# Side-chain changes in a minibinder against a SUKH-4 immunity protein

A tryptophan at the very end of the chain marks the binding site on the target, the SUKH-4 immunity protein of a Streptomyces toxin-antitoxin system. The site also includes a neighboring methionine, a loop proline and several glutamates.

Target: MNSSVDYGDLTRLYGMDGVVLYPIQDPSPLDTATAQFLGSVGLPNDKLFSSRAGISGSERDPYVLGSLFALDNRYCPEESRGWHVLGYLPAALVTLAPFSGAVYIFQESARDYQLAHRDVAALVHCLTEFRKLEDAYNSPEPDVEDLVDTFREAVNSFDATPLSDPDSEWNRMLEEVLEEMW

Starting minibinder, 91 residues: MIIKLEAKDKDTGEIVTIEFDIDESNSEEIILKQIKFIKSGNGKQRHLVAVLRLIKDKEQRKKFRDLYSGFIEDVDELIELFEKVKKILQS

Modelled complex:
């Protein structure tokens, strides 16, 4: 039914240059399932989702959330300071809680975060479904209501988290598709 | 805060007023990030979505989208627009 997206699926959809792998570190700062997914499947990197590029080995990794928000003079909730940046959506920052493997989104101007995906596999599944929506949206005479319904069905059958809150970033993006602002 | 800017429709030559209703508390940070994303070349479709979100009025968002639908490749004009907005916000 809902197999996790694998590396072959990603490279077929995004091309080899559109997939970023993150080799497993020893010791890994991440839970085992997340580390294995990022190392063997990866994250897409395209116009929609700008995957973090270049893991800094410097003493102040700018992709640890507390460090990034300090550089931006932005309030960072205490419990999220150790989270990792996974990448960027058009108007949101996508982060990972390293021990739970849960994925959280910070909308561009928000002080708080939202739980967006249960894990990185669910994030990637959602990204691939939206990429399919985008490809169809850019075709002649797209049926945006059908595209959104198809996306909601596919995503909810895998992980209902990203669409459960009507104010979620994903729901906001779908509203923009329905208004033909995408 | 309502910011009024003028843009020229490339197809008709008409000058069109675009209004941005921007939340002052974080608006400079949002504008700086959009300039960075535009200059990076990644996310041309992303930057249009992010720009539209700065415009609170639905009719003005639609006007902006229609005016700039063919201007994705003319990112220098969008950078100039956002630099002007940034300067107004900093004044």

All structures and binding outcomes here come from computer prediction rather than measurement. Each trial mutates the working design, meaning the best binder so far. Residues belong to the binder unless identified as the target's.

## Trial 1: F37L, Q45F

F37 rests on target Y88, while Q45 only grazes target N138. With both mutations, predicted affinity is essentially unchanged, and the starting design stays. Neither new side chain holds a steady contact, suggesting that the ring at position 37 contributes little here.

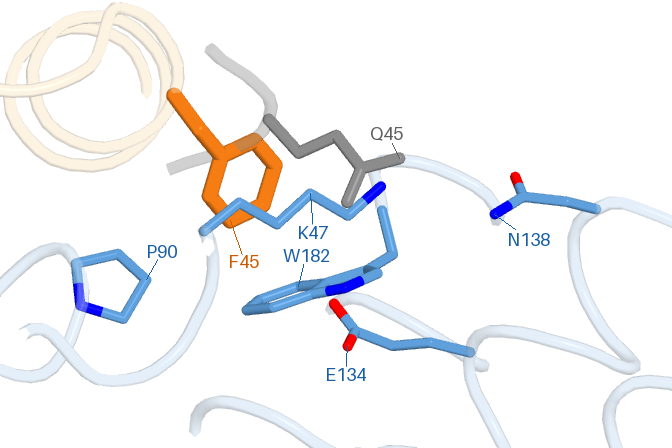
Q45F near target P90, N138 and W182, with the old side chain gray, the new one orange and target residues blue. These views use one predicted model apiece and draw its polar contacts as dashes; the description keeps to bonds found in a majority of the models.

## Trial 2: L52M, K58A, R61Y, K62S

L52 and K62 touch target M181, while K58 touches target E179 and R61 forms a salt bridge to it. Computed binding goes down, and the variant cannot be placed reliably. Removing three positive charges near an acidic stretch is a plausible cause.

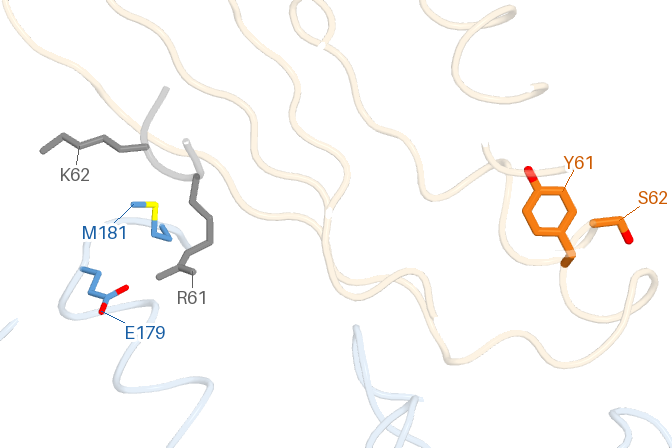
R61Y and K62S overlaid on the earlier pose, beside target E179 and M181.

## Trial 3: G43Q, Q45Y, R46I, K62V

G43 has no steady partner, Q45 skims target N138, R46 lies against target K47 and P90, and K62 meets target M181. The modelled interaction gets weaker. Its geometry becomes uncertain, and no single mutation can be blamed.

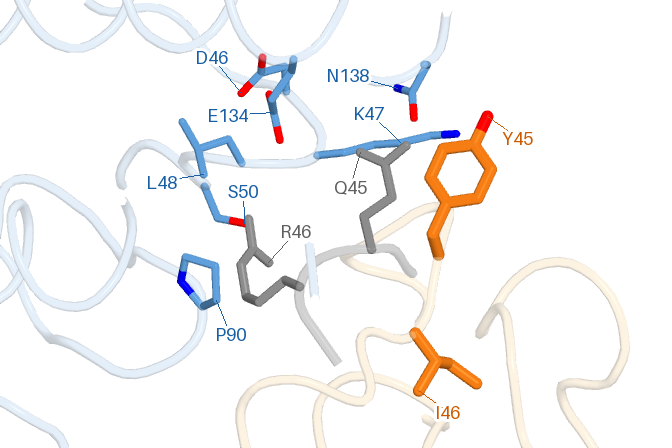
R46I and Q45Y overlaid on the earlier pose, near target K47, P90 and N138.

## Trial 4: K33R, K44S

K33, in helix 1, forms a salt bridge with target E108 close to the like charge of target R74. The loop residue K44 has no stable contact. Predicted affinity increases, and both mutations enter the working design.

R33 keeps the bridge and adds a hydrogen bond to the backbone of target E108. S44 sits against target K47 and hydrogen-bonds to its backbone. Elsewhere, H47 reaches target P90, and R61 loses its bridge to target E179. Arginine's extra hydrogen-bond donors may help, as may a small, neutral serine beside a target lysine.

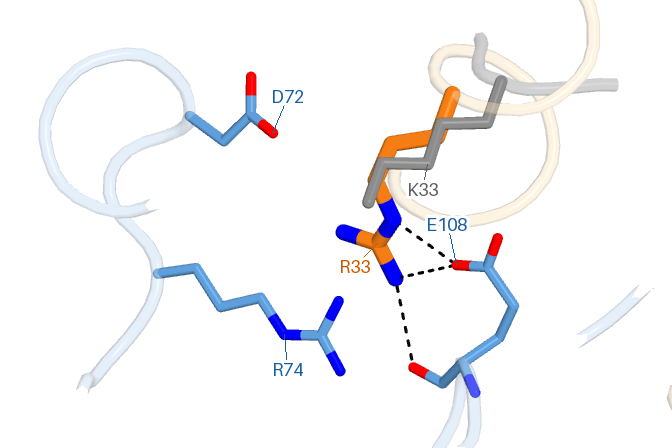
K33R with target D72, R74 and E108.

## Trial 5: E77D

E77, in helix 4, makes no lasting contact with the target. Computed binding goes up, so the mutation is carried forward. The shorter aspartate has no steady partner either, and the contacts do not explain the gain.

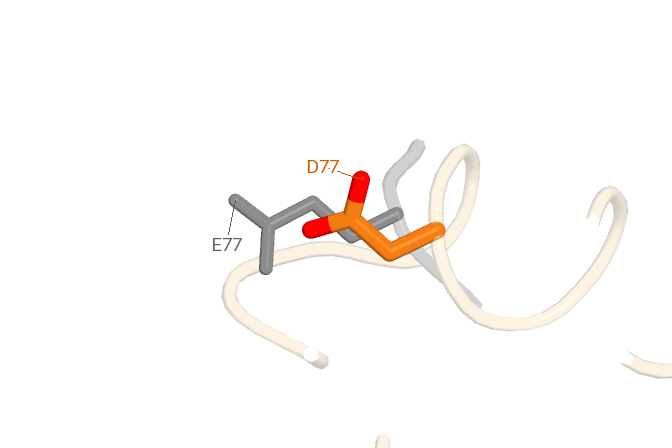
E77D, with no target residue near enough to draw.

## Trial 6: E24R, R33K, N42V, K62P

E24 lacks a steady partner, R33 engages target D72, R74 and E108, N42 brushes target S50, and K62 touches target M181. Predicted affinity is far lower, with no dependable binding geometry. Proline may disrupt helix 3, and lysine may forfeit the backbone hydrogen bond made by R33.

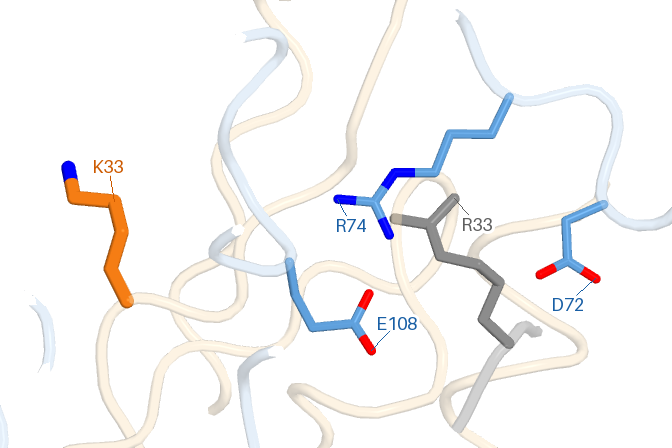
R33K overlaid on the earlier pose, with target D72, R74 and E108.

## Trial 7: R33E, F37L

R33 pairs with target E108, and F37 leans on target Y88. The modelled interaction gets much weaker, leaving the binder's placement unclear. A glutamate between the acidic target residues D72 and E108 would probably be repelled, although the charge reversal is not tested alone.

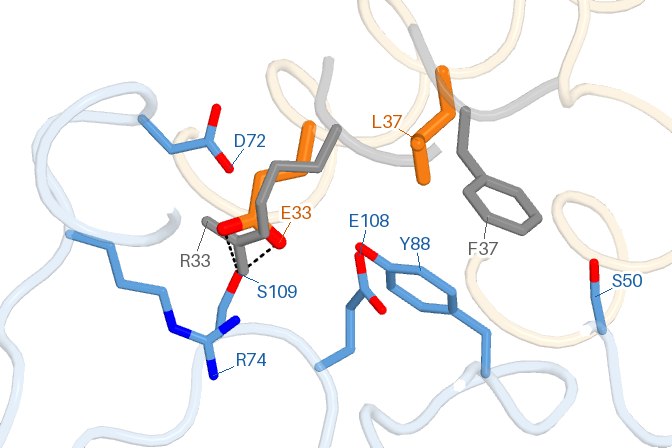
R33E and F37L near target D72, R74, Y88 and E108.

## Trial 8: R65K

From helix 3, R65 lies on target M181 and hydrogen-bonds to the backbone of target E180 and W182. Computed binding goes down sharply, and no reliable complex emerges. Lysine preserves the charge, so arginine's reach and hydrogen bonding appear to matter in this working design.

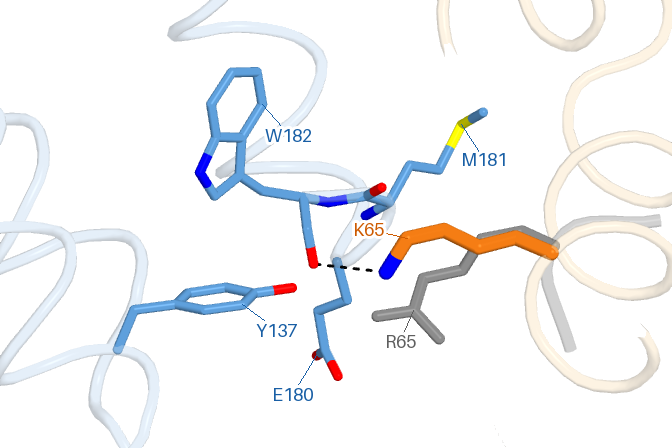
R65K beside target E180, M181 and W182.

## Trial 9: R61H

One helical turn from R65, R61 now rests against target M181. Predicted affinity decreases greatly. The new contacts are uncertain, but the shorter, mostly neutral histidine may neither cover the methionine nor complement the acidic residues nearby.

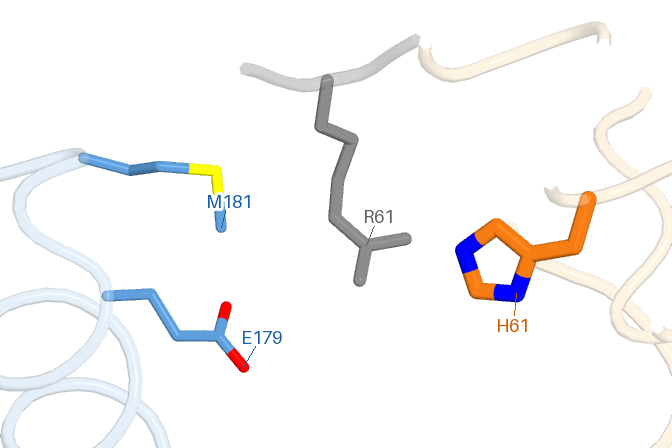
R61H overlaid on the earlier pose, with target E179 and M181.

## Trial 10: F37L, R65L

F37 contacts target Y88, and R65 holds the target's last three residues. Predicted affinity is lower. The leucines still touch target Y88 and M181, respectively, but position 65 loses its backbone hydrogen bonds, and R33 loses its own to target E108. These losses may outweigh new salt bridges from R33 to target D72 and K36 to target D61, and a contact between S40 and target I55.

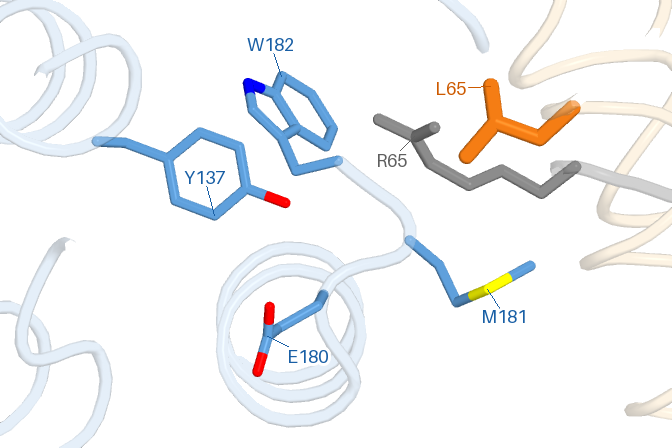
R65L beside target E180, M181 and W182.

## Trial 11: I30K, R53V

I30 lies on target E108 and S109. R53, in helix 2, touches target A91 and R172 and forms salt bridges with target E169 and E176. Computed binding goes down steeply, with no trustworthy placement. Valine cannot replace either bridge, a likely cost, though I30K may contribute.

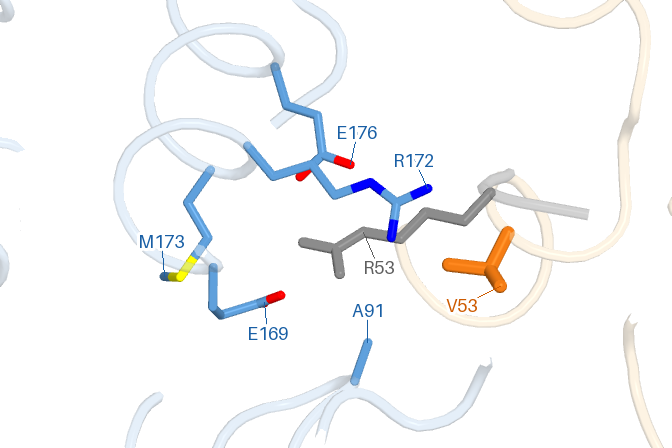
R53V overlaid on the earlier pose, near target A91, E169, R172 and E176.

## Trial 12: R33Y, R46H

R33 bonds to target E108, while R46 now spans target P90 and W182 and pairs with target E134. The modelled interaction becomes far weaker, and its arrangement is unresolved. Exchanging two long cations for rings probably sacrifices both salt bridges.

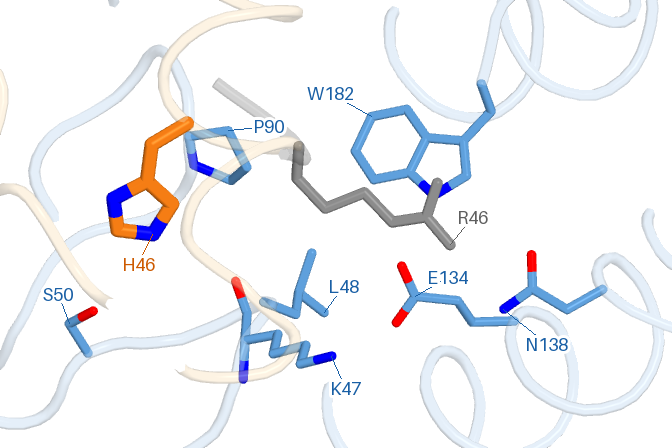
R46H overlaid on the earlier pose, near target P90, E134 and W182.

## Trial 13: R61M

The steady partner of R61 is target M181. With methionine in its place, predicted affinity is much lower, and the binder has no dependable position. As with histidine, the positive charge is lost, suggesting that it matters even without a persistent salt bridge.

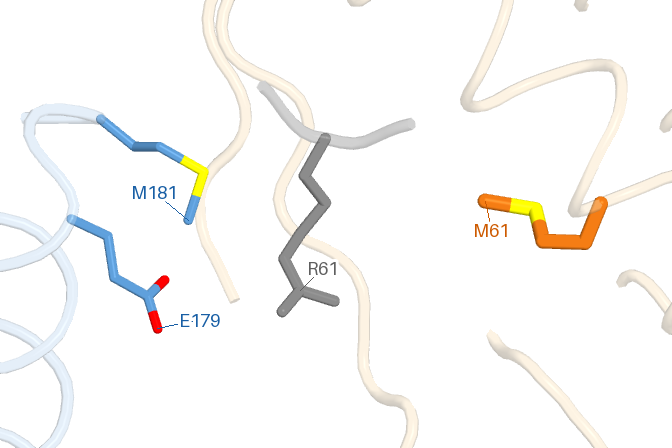
R61M overlaid on the earlier pose, with target E179 and M181.

## Trial 14: R46K

R46 lies across target P90 and W182 and bridges to target E134. Computed binding holds about level, and the mutation is not adopted. Lysine keeps all three contacts, although Q34 loses a hydrogen bond to target E108. Either long, positive side chain seems adequate here.

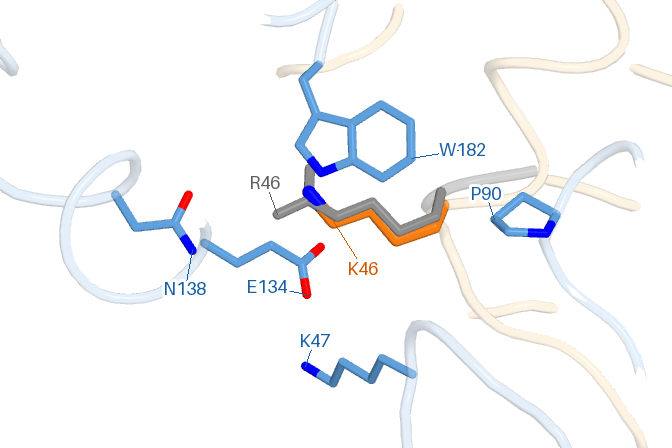
R46K with target P90, E134 and W182.

## Trial 15: R33Y, Q34E, F37L, K58H

R33 and Q34 both bond to target E108, and Q34 also to the backbone of target P90. F37 touches target Y88, and K58 pairs with target E179. Predicted affinity decreases sharply, and the contacts cannot be assigned. Removing two cations while adding an acid probably suits this acidic surface poorly.

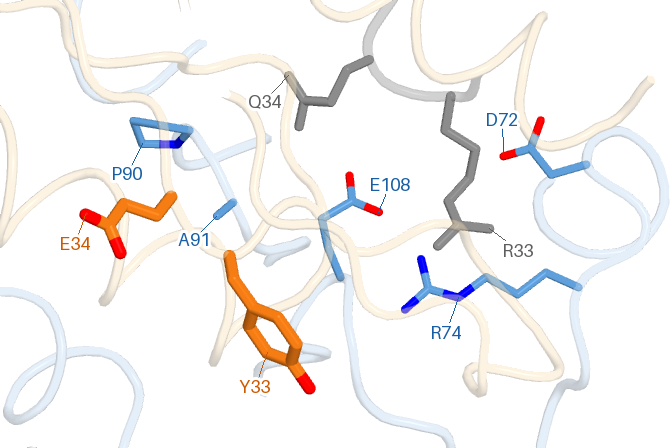
R33Y and Q34E overlaid on the earlier pose, near target D72, P90 and E108.

## Trial 16: I30L, R33K, S44E, H47R

I30 and R33 meet the target's E108 loop, while S44 and H47 hydrogen-bond to the backbone of target K47 and P90, respectively. The modelled interaction gets much weaker. No convincing arrangement results, perhaps because three residues that bond to the target's backbone change at once.

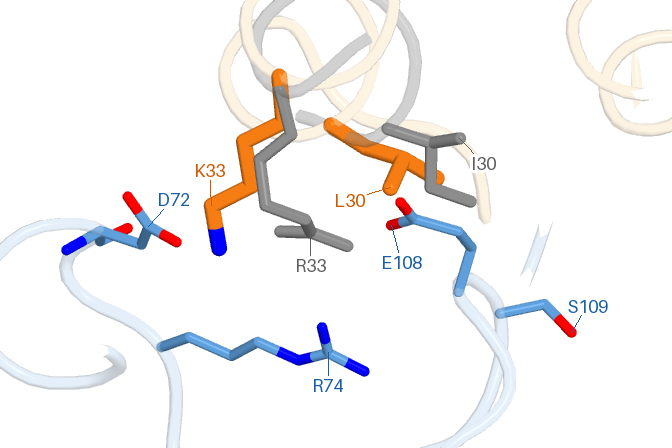
R33K and I30L overlaid on the earlier pose, with target D72, R74, E108 and S109.

## Trial 17: E24D, I30V, R53K, R65K

E24 has no stable contact, I30 touches target E108 and S109, R53 bridges target E169 and E176, and R65 bonds to the target's tail. Predicted affinity is far lower, with the placement in doubt. Every charge is conserved, which points to side-chain shape or hydrogen bonding. R65K alone already causes a large loss in this working design, so the other mutations cannot be judged.

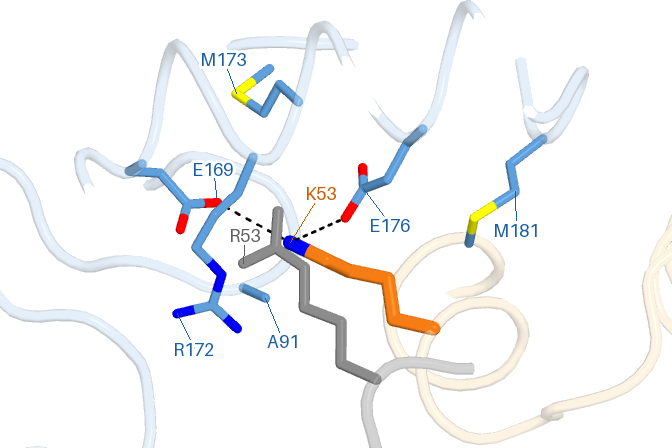
R53K near target E169, R172 and E176.

## Trial 18: R46K, H47N, V51L, R65K

R46 contacts target P90, E134 and W182, and H47 touches target P90 and bonds to its backbone. V51 has no steady partner, while R65 holds target E180 to W182. Predicted affinity increases, and all four mutations are kept.

N47 preserves the histidine's contacts, L51 still lacks a partner, and the backbone of G43 gains a hydrogen bond to target S50. K46 and K65 retain their packing but lose the salt bridge and the backbone hydrogen bonds, respectively. Since R46K alone is neutral and R65K alone is very costly, H47N, V51L or the combination may reseat helix 2 and the preceding loop. The contacts do not fully explain the gain.

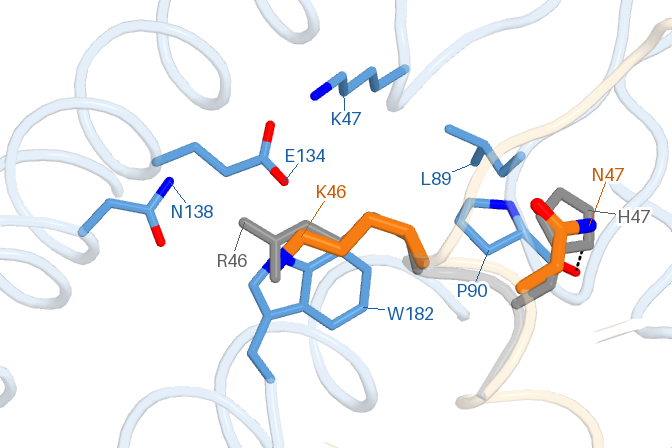
R46K and H47N near target K47, P90, E134 and W182.

## The final design and what the target favors

The best design comes from trial 18 and carries K33R, K44S, R46K, H47N, V51L, R65K and E77D. Its predicted affinity is far higher than at the start, and its interface is modelled with confidence.

Final design: MIIKLEAKDKDTGEIVTIEFDIDESNSEEIILRQIKFIKSGNGSQKNLVALLRLIKDKEQRKKFKDLYSGFIEDVDDLIELFEKVKKILQS

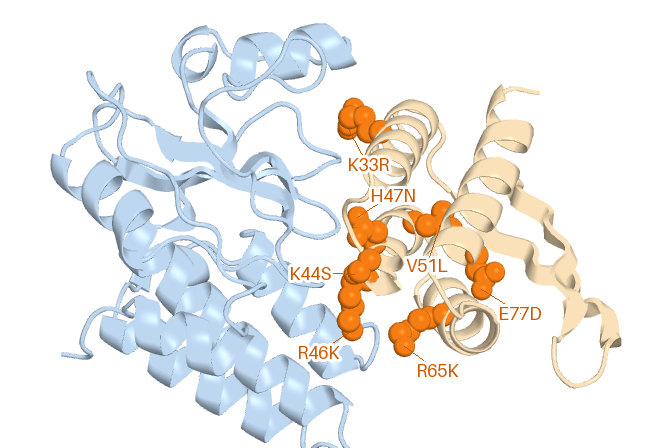
The final complex, with the target pale blue, the binder pale orange and side chains that differ from the start as orange spheres.

The predictions favor long, positive side chains facing the target's acidic groups: R33 at target E108, R53 between target E169 and E176, K58 at target E179, and R61 over target M181 beside the tail's glutamates. Of these, only R61 is tested in isolation. They also favor compact polar residues that bond to the target's backbone, with S44 at target K47, and Q34 and N47 at target P90. Position 46 accepts arginine or lysine across target P90 and W182, and aspartate is preferred at 77 for reasons unknown.

At position 65, the predictions favor arginine unless lysine comes with the accompanying helix 2 mutations. They disfavor histidine or methionine at 61 and, on the evidence of combined mutations, an acid or aromatic ring at 33, valine at 53, leucine at 65 and proline within helix 3.